Substitutions in a minibinder against a nucleotidyltransferase domain

The target was a nucleotidyltransferase domain-containing protein from Eubacteriales, possibly represented here by a single domain. The site was a broad, mostly helical surface with adjoining loops and strands.

Target sequence: MKNSQLENKLREFINGVDREYPIELAYLFGSYARGTENSQSDIDIALLFQNQYTKYEELIIRGQIIDKGLSVFSRPIDLVSLNSAPPLLKYEIIGDSLILKDSKTRSSFESLAIREYFDFQYYSRIYNEAVISRIRNDDYFAKKVE

Starting binder, 82 residues in three helices: MARRYKRRIVEKLPPENVIMFLRFELEDAEEIEEELERKLKEGSTDKKELRRVRRLLKRILDDIEDAAEILEDKIIEEARRR

The two are predicted to dock like this:
Amino acid sequence: MKNSQLENKLREFINGVDREYPIELAYLFGSYARGTENSQSDIDIALLFQNQYTKYEELIIRGQIIDKGLSVFSRPIDLVSLNSAPPLLKYEIIGDSLILKDSKTRSSFESLAIREYFDFQYYSRIYNEAVISRIRNDDYFAKKVE
Amino acid sequence: MARRYKRRIVEKLPPENVIMFLRFELEDAEEIEEELERKLKEGSTDKKELRRVRRLLKRILDDIEDAAEILEDKIIEEARRR
């Protein structure tokens, strides 16, 4: 019941943000989405904006939304922009979240995010295993003989 | 701060994915810093904006520091399993 009240309040908040910064998708994630929040938990929100912004512009917009959220919820809001989030973060969020604002593009967005994550994971594993292997072996001058 | 969620994600990752997470965060910080420098030269920002940017940029740098610590731990742990 209280989660229902919070969820409705979050949807109203998102609608307010949407009027100033058009939002395609909004997700609640983290402890509040799982129902494991405590008195020190932040409210974790992920947004997919309709407009393109630079990283600096996103930071400014994120700060404005966080400030507004604090006055509305009397709790800190943490905000992730899905437009610029790494594939890993997008994958984790969409797999462990509740929708706050939906759209017809959701399934396409989530399908792409999942595909990007697995492509990224495969490609990155091959390259970075070579790098990590060299890091482990980089002490071969200091390597102890066994 | 909102570090806890990202820290939990990074803790689950294999080391190669932590390296990629670090690269993304560093690139973000660099882009933000470059635009901030431009705005300062142009005089197109104010004290309130600067305080907000500094606070949020510090959060990015804290995330980088956390991920680097976790990467070090993972590399050490993998070396011990040999």

All structures and outcomes were computed by structure prediction, not measured. Each trial modified the best design so far, termed the template, and was compared with it.

For the M20H and V53Y variant in trial 1, predicted affinity declined sharply. Binder Met20 in helix 2 had rested on target Phe120, and binder Val53 in helix 3 on target Tyr56 and Leu59. The variant could not be placed reliably on the target. Added polarity at 20 or bulk at 53 may have been responsible, and neither substitution was kept.

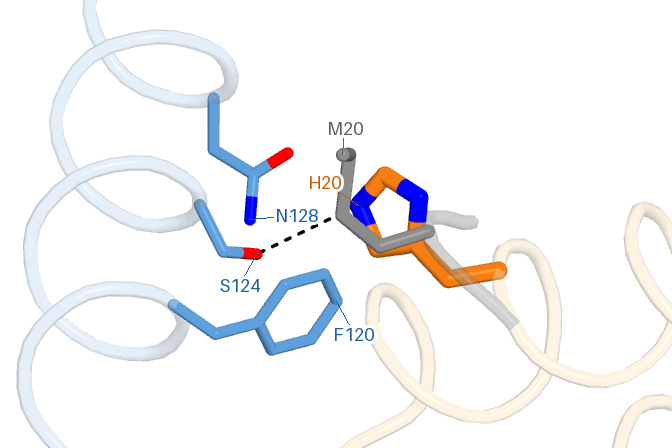
M20H near target Phe120, Ser124 and Asn128, with the old side chain gray, the new one orange and target residues blue. Only one of the repeated predictions is pictured each time, with dashes for its possible hydrogen bonds; the description keeps to bonds found in a majority of the models.

In trial 2, R52L seemed to enhance predicted affinity. Binder Arg52 in helix 3 had touched target Gly63 and formed a salt bridge with Asp67. Leucine gave up the bridge but met both Gly63 and Ile60, suggesting that nonpolar packing was worth more here than charge pairing. Binder Glu72 also gained contacts near the target's C-terminus. This variant became the template.

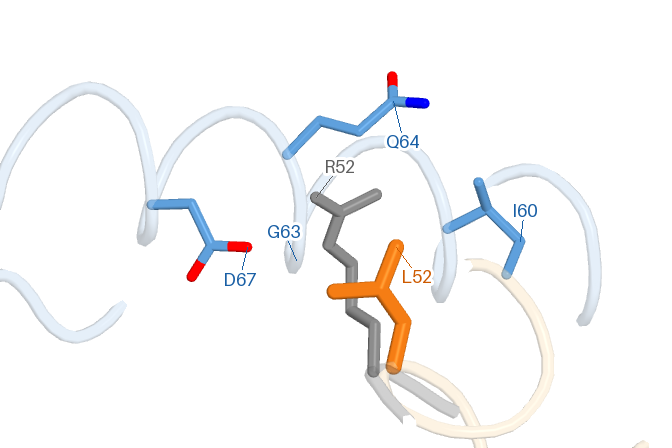
R52L with target Ile60, Gly63, Gln64 and Asp67.

In trial 3, L52Q was predicted to reduce affinity relative to the template. Glutamine lay against target Ile60 and Gly63 just as leucine had, but its polar amide was probably less suited to that nonpolar patch. Leucine was retained.

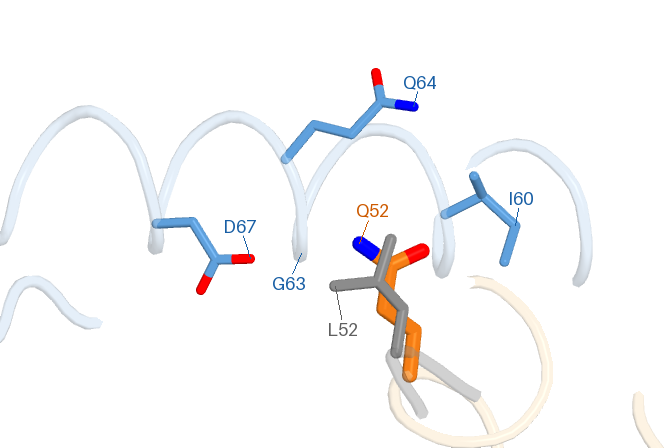
L52Q with target Ile60, Gly63, Gln64 and Asp67.

In silico, R8Y left affinity essentially unaltered in trial 4. Binder Arg8 in helix 1 had sat near the similarly charged target Arg34, which tyrosine only grazed. Any relief from repulsion may have been offset by contacts lost at binder Glu16 and Glu72. The template stood.

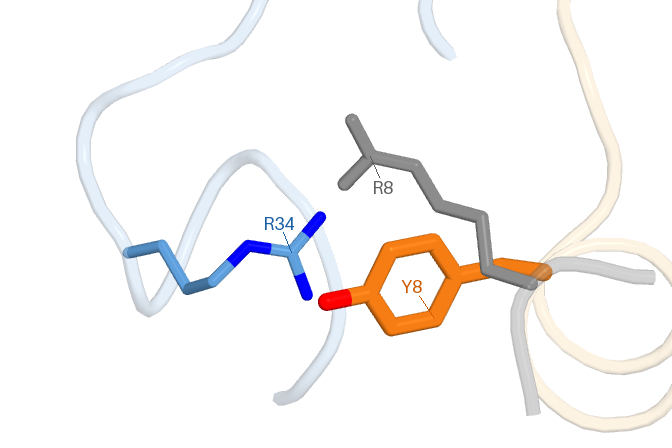
R8Y with target Arg34.

The predicted outcome of E16G in trial 5 was a gain in binding. Binder Glu16 in helix 2 had contacted target Arg125 and made backbone hydrogen bonds to Ser124 and Asn128. Glycine kept only the Asn128 bond, but binder Pro14 and Asn17 now engaged Asn128 too. Removing the side chain may have let this stretch settle against the target helix. E16G was carried forward.

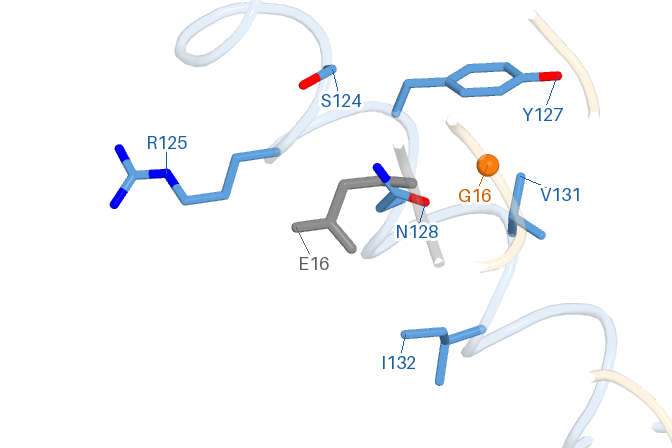
E16G with target Ser124, Arg125, Asn128 and nearby residues.

For the R82Q variant in trial 6, predicted affinity held steady. Like the arginine at the binder's C-terminus, glutamine lay against target Arg136 and hydrogen-bonded to its backbone. The salt bridge to target Asp138 disappeared, apparently at little cost. The template was unchanged.

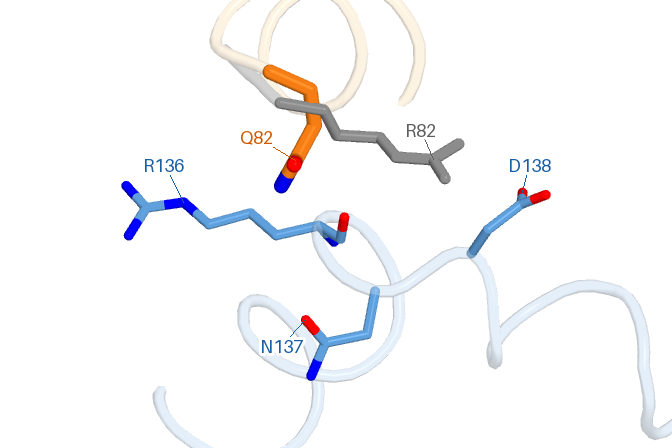
R82Q with target Arg136, Asn137 and Asp138.

In trial 7, M1S with R23M seemed to enhance predicted affinity. At the binder's N-terminus, serine reached target Asp42, whereas methionine had lacked a stable partner. In helix 2, binder Arg23 had only brushed target Tyr127, and its replacement made no lasting contact. Binder Phe24 gained packing on target Pro87. These modest changes did not clearly explain the gain, but both substitutions were kept.

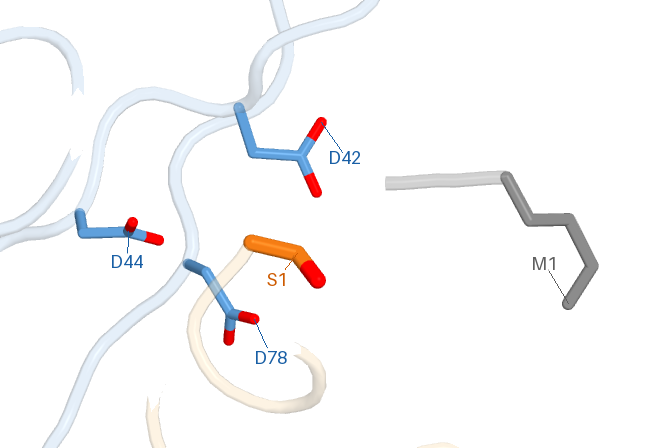
M1S with target Asp42, Asp44 and Asp78, the old binder laid onto the new pose.

In trial 8, the combination of P15I, N17E, D28L and R82Q was predicted to enhance affinity over the template. In helix 2, binder Pro15 had scarcely reached the target, whereas isoleucine packed on target Ile135 and made a backbone hydrogen bond to Asn128. Binder Glu17 kept asparagine's hydrogen bond to target Ser124 but lost those to Gln121 and Asn128. Binder Leu28 stayed against target Lys55 without aspartate's salt bridge, and binder Gln82 restored a hydrogen bond to target Arg136 that had lapsed. Added nonpolar surface may have helped, although no single substitution could be credited. All four entered the template.

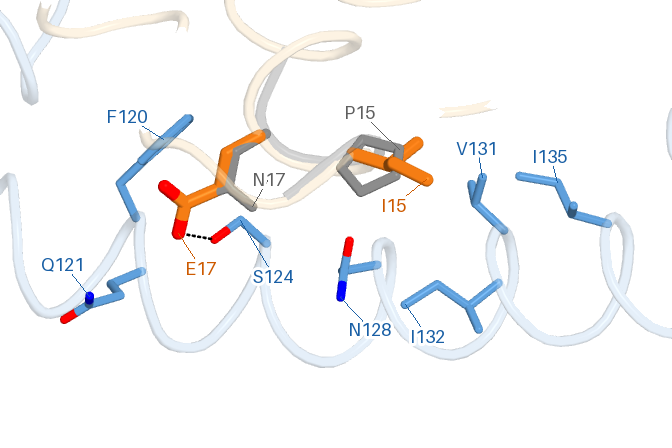
N17E and P15I with target Gln121, Ser124, Asn128, Ile135 and nearby residues.

In silico, K6N with G16I lowered affinity in trial 9. Binder Lys6 in helix 1 had lain along target Leu89, which the shorter asparagine hardly reached. Binder Ile16 kept the backbone bond to target Asn128 and added packing there and on Ser124, but binder Ile19 and Met20 lost contacts with the same helix. A side chain at 16 may have wedged the helices apart, consistent with glycine's advantage over glutamate, although K6N could also have contributed. Both were discarded.

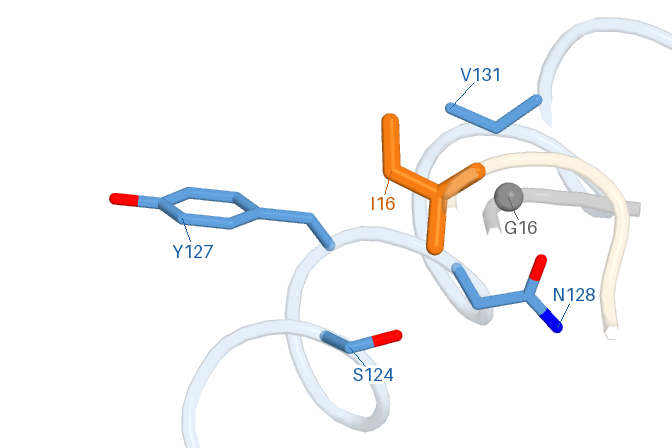
G16I with target Ser124, Tyr127, Asn128 and Val131.

The predicted outcome of I9L, F21Y, E49Q and D73R in trial 10 was no real change in binding. In helix 1, binder Leu9 kept isoleucine's contact with target Glu92 but lost Leu88, while in helix 2 binder Tyr21 rested on target Pro86 as phenylalanine had. In helix 3, binder Gln49 retained target Ile60 but lost glutamate's hydrogen bond to Tyr56, and position 73 remained free of the target. The lost contacts were either minor or compensated, and none of the substitutions was adopted.

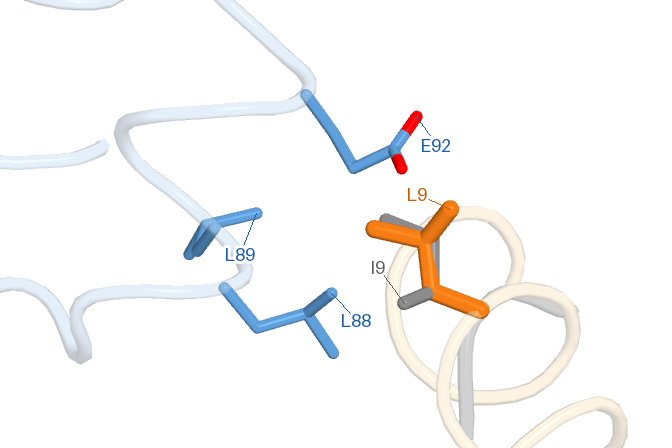
I9L with target Leu88, Leu89 and Glu92.

For the R3L and I32Y variant in trial 11, predicted affinity declined steeply. Binder Arg3 in helix 1 had been marginal to target Asp78, and leucine found no stable partner. Binder Ile32 in helix 2 had packed on target Tyr56 and Leu59, whereas tyrosine traded Tyr56 for Lys55. Binder Phe21 and Phe24 also lost contacts with target Pro86 and Ala85, respectively. The larger ring may have displaced helix 2, but its effect was not isolated. The template stood.

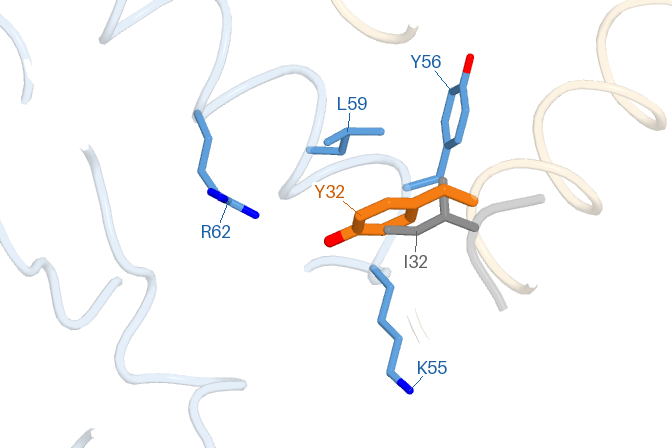
I32Y with target Lys55, Tyr56, Leu59 and Arg62.

In trial 12, L13K seemed to enhance predicted affinity. Binder Leu13, in the loop after helix 1, had packed on target Leu88. Lysine preserved that contact and added a salt bridge to target Glu92, so its hydrocarbon stem and charged tip probably both served. Binder Glu17 also switched a hydrogen bond from target Ser124 to Tyr117. L13K was carried forward.

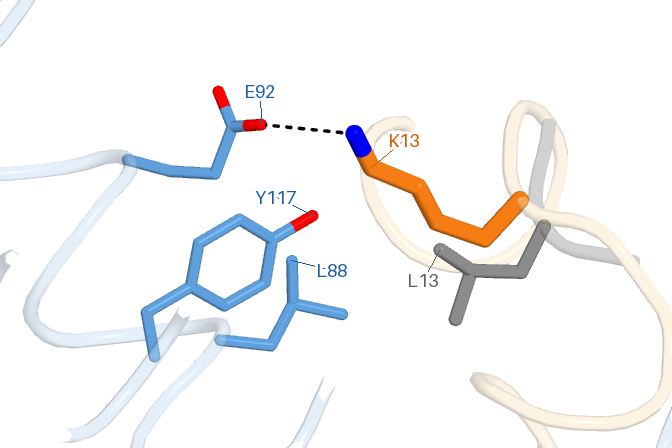
L13K with target Leu88, Glu92 and Tyr117.

In trial 13, L56Q was predicted to preserve the template's affinity. Like leucine, glutamine at this helix 3 position lay against target Leu59 and Gly63. Binder position 56 thus appeared more tolerant of polarity than 52, although the contacts did not show why. Leucine stayed.

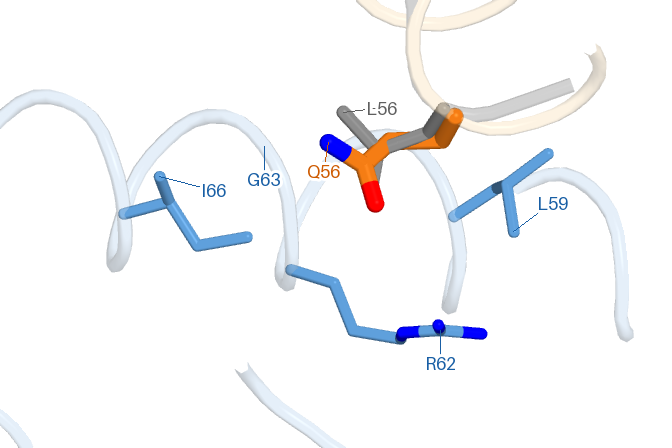
L56Q with target Leu59, Arg62, Gly63 and Ile66.

In silico, I9L with L52I did not appreciably alter affinity in trial 14. Binder Leu9 added target Leu88 to the existing contacts with Leu89 and Glu92, while binder Ile52 met target Ile60 and Gly63 as leucine had. Both positions appeared to accept either isomer, and the template was retained.

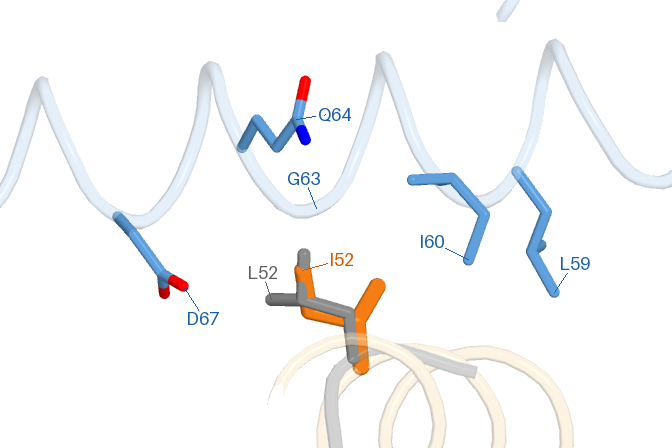
L52I with target Leu59, Ile60, Gly63, Gln64 and Asp67.

The predicted outcome of I9L with F21Y in trial 15 was no real change in binding. Binder Leu9 and Tyr21 both kept their predecessors' contacts and additionally reached target Leu88. As in the other I9L variants, binder Tyr5 lost its hydrogen bond to the backbone of target Glu92, possibly cancelling the extra packing. Neither substitution was kept.

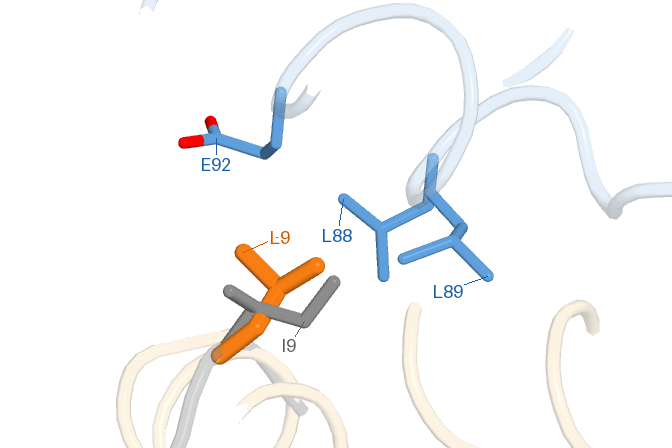
I9L with target Leu88, Leu89 and Glu92.

For the E31D and L36I variant in trial 16, predicted affinity held steady. In helix 2, binder Asp31 formed a salt bridge with target Lys55, where glutamate had simply packed. Binder Ile36 largely lost leucine's contact with target Tyr56, and binder Glu49 also left that ring. Gains and losses may have balanced, and the template remained.

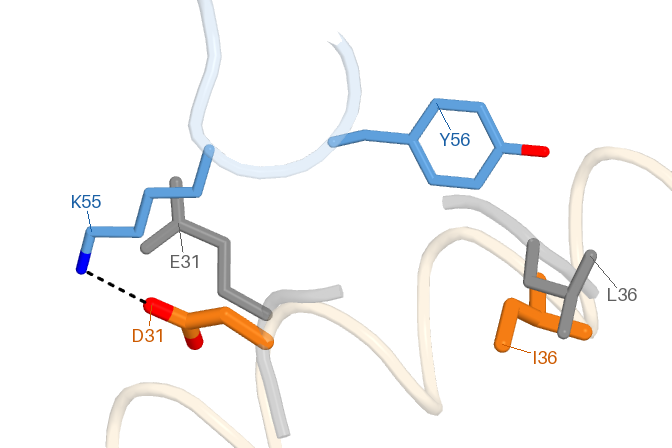
E31D and L36I with target Lys55 and Tyr56.

The best design overall came from trial 12 and carried M1S, L13K, P15I, E16G, N17E, R23M, D28L, R52L and R82Q. Its interface was modelled with confidence, and it was predicted to bind far better than the starting design.

Final sequence: SARRYKRRIVEKKPIGEVIMFLMFELELAEEIEEELERKLKEGSTDKKELRLVRRLLKRILDDIEDAAEILEDKIIEEARRQ

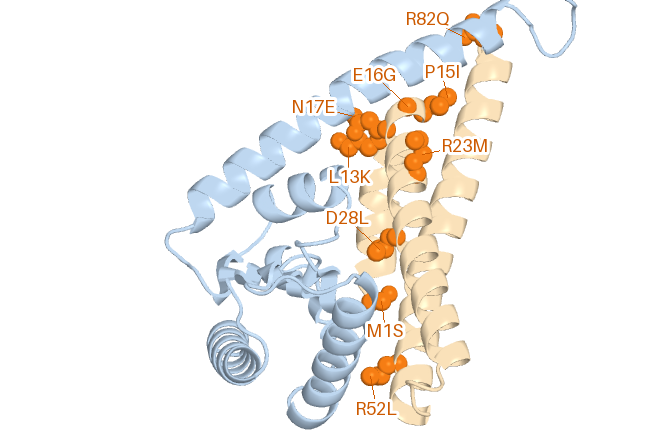
The final complex, with the target pale blue, the binder pale orange and side chains that differ from the start as orange spheres.

Overall, the predictions favored aliphatic side chains against target Tyr56, Leu59, Ile60 and Gly63, notably leucine or isoleucine at binder position 52, alongside the original Ile32 and Val53. Along the target helix from Phe120 to Ile135, they favored glycine at binder position 16, with the backbone bonded to target Asn128 and binder Ile15 and Met20 packing nearby. Near target Leu88 and Glu92, they favored lysine at binder position 13 and accepted leucine or isoleucine at 9. The aromatic binder residues Tyr5, Phe21 and Phe24 completed the modelled interface, the first beside target Phe29 and Leu89 and the others on Pro86.

The predictions disfavored glutamine or arginine at binder position 52 and glutamate at 16. On the weaker evidence of paired substitutions, they also argued against tyrosine at 32 or 53, histidine at 20 and isoleucine at 16. Salt bridges at 52, 28 and 82 appeared dispensable, and the clearest predicted benefit from a new charge came at 13, where it preserved the existing nonpolar contact.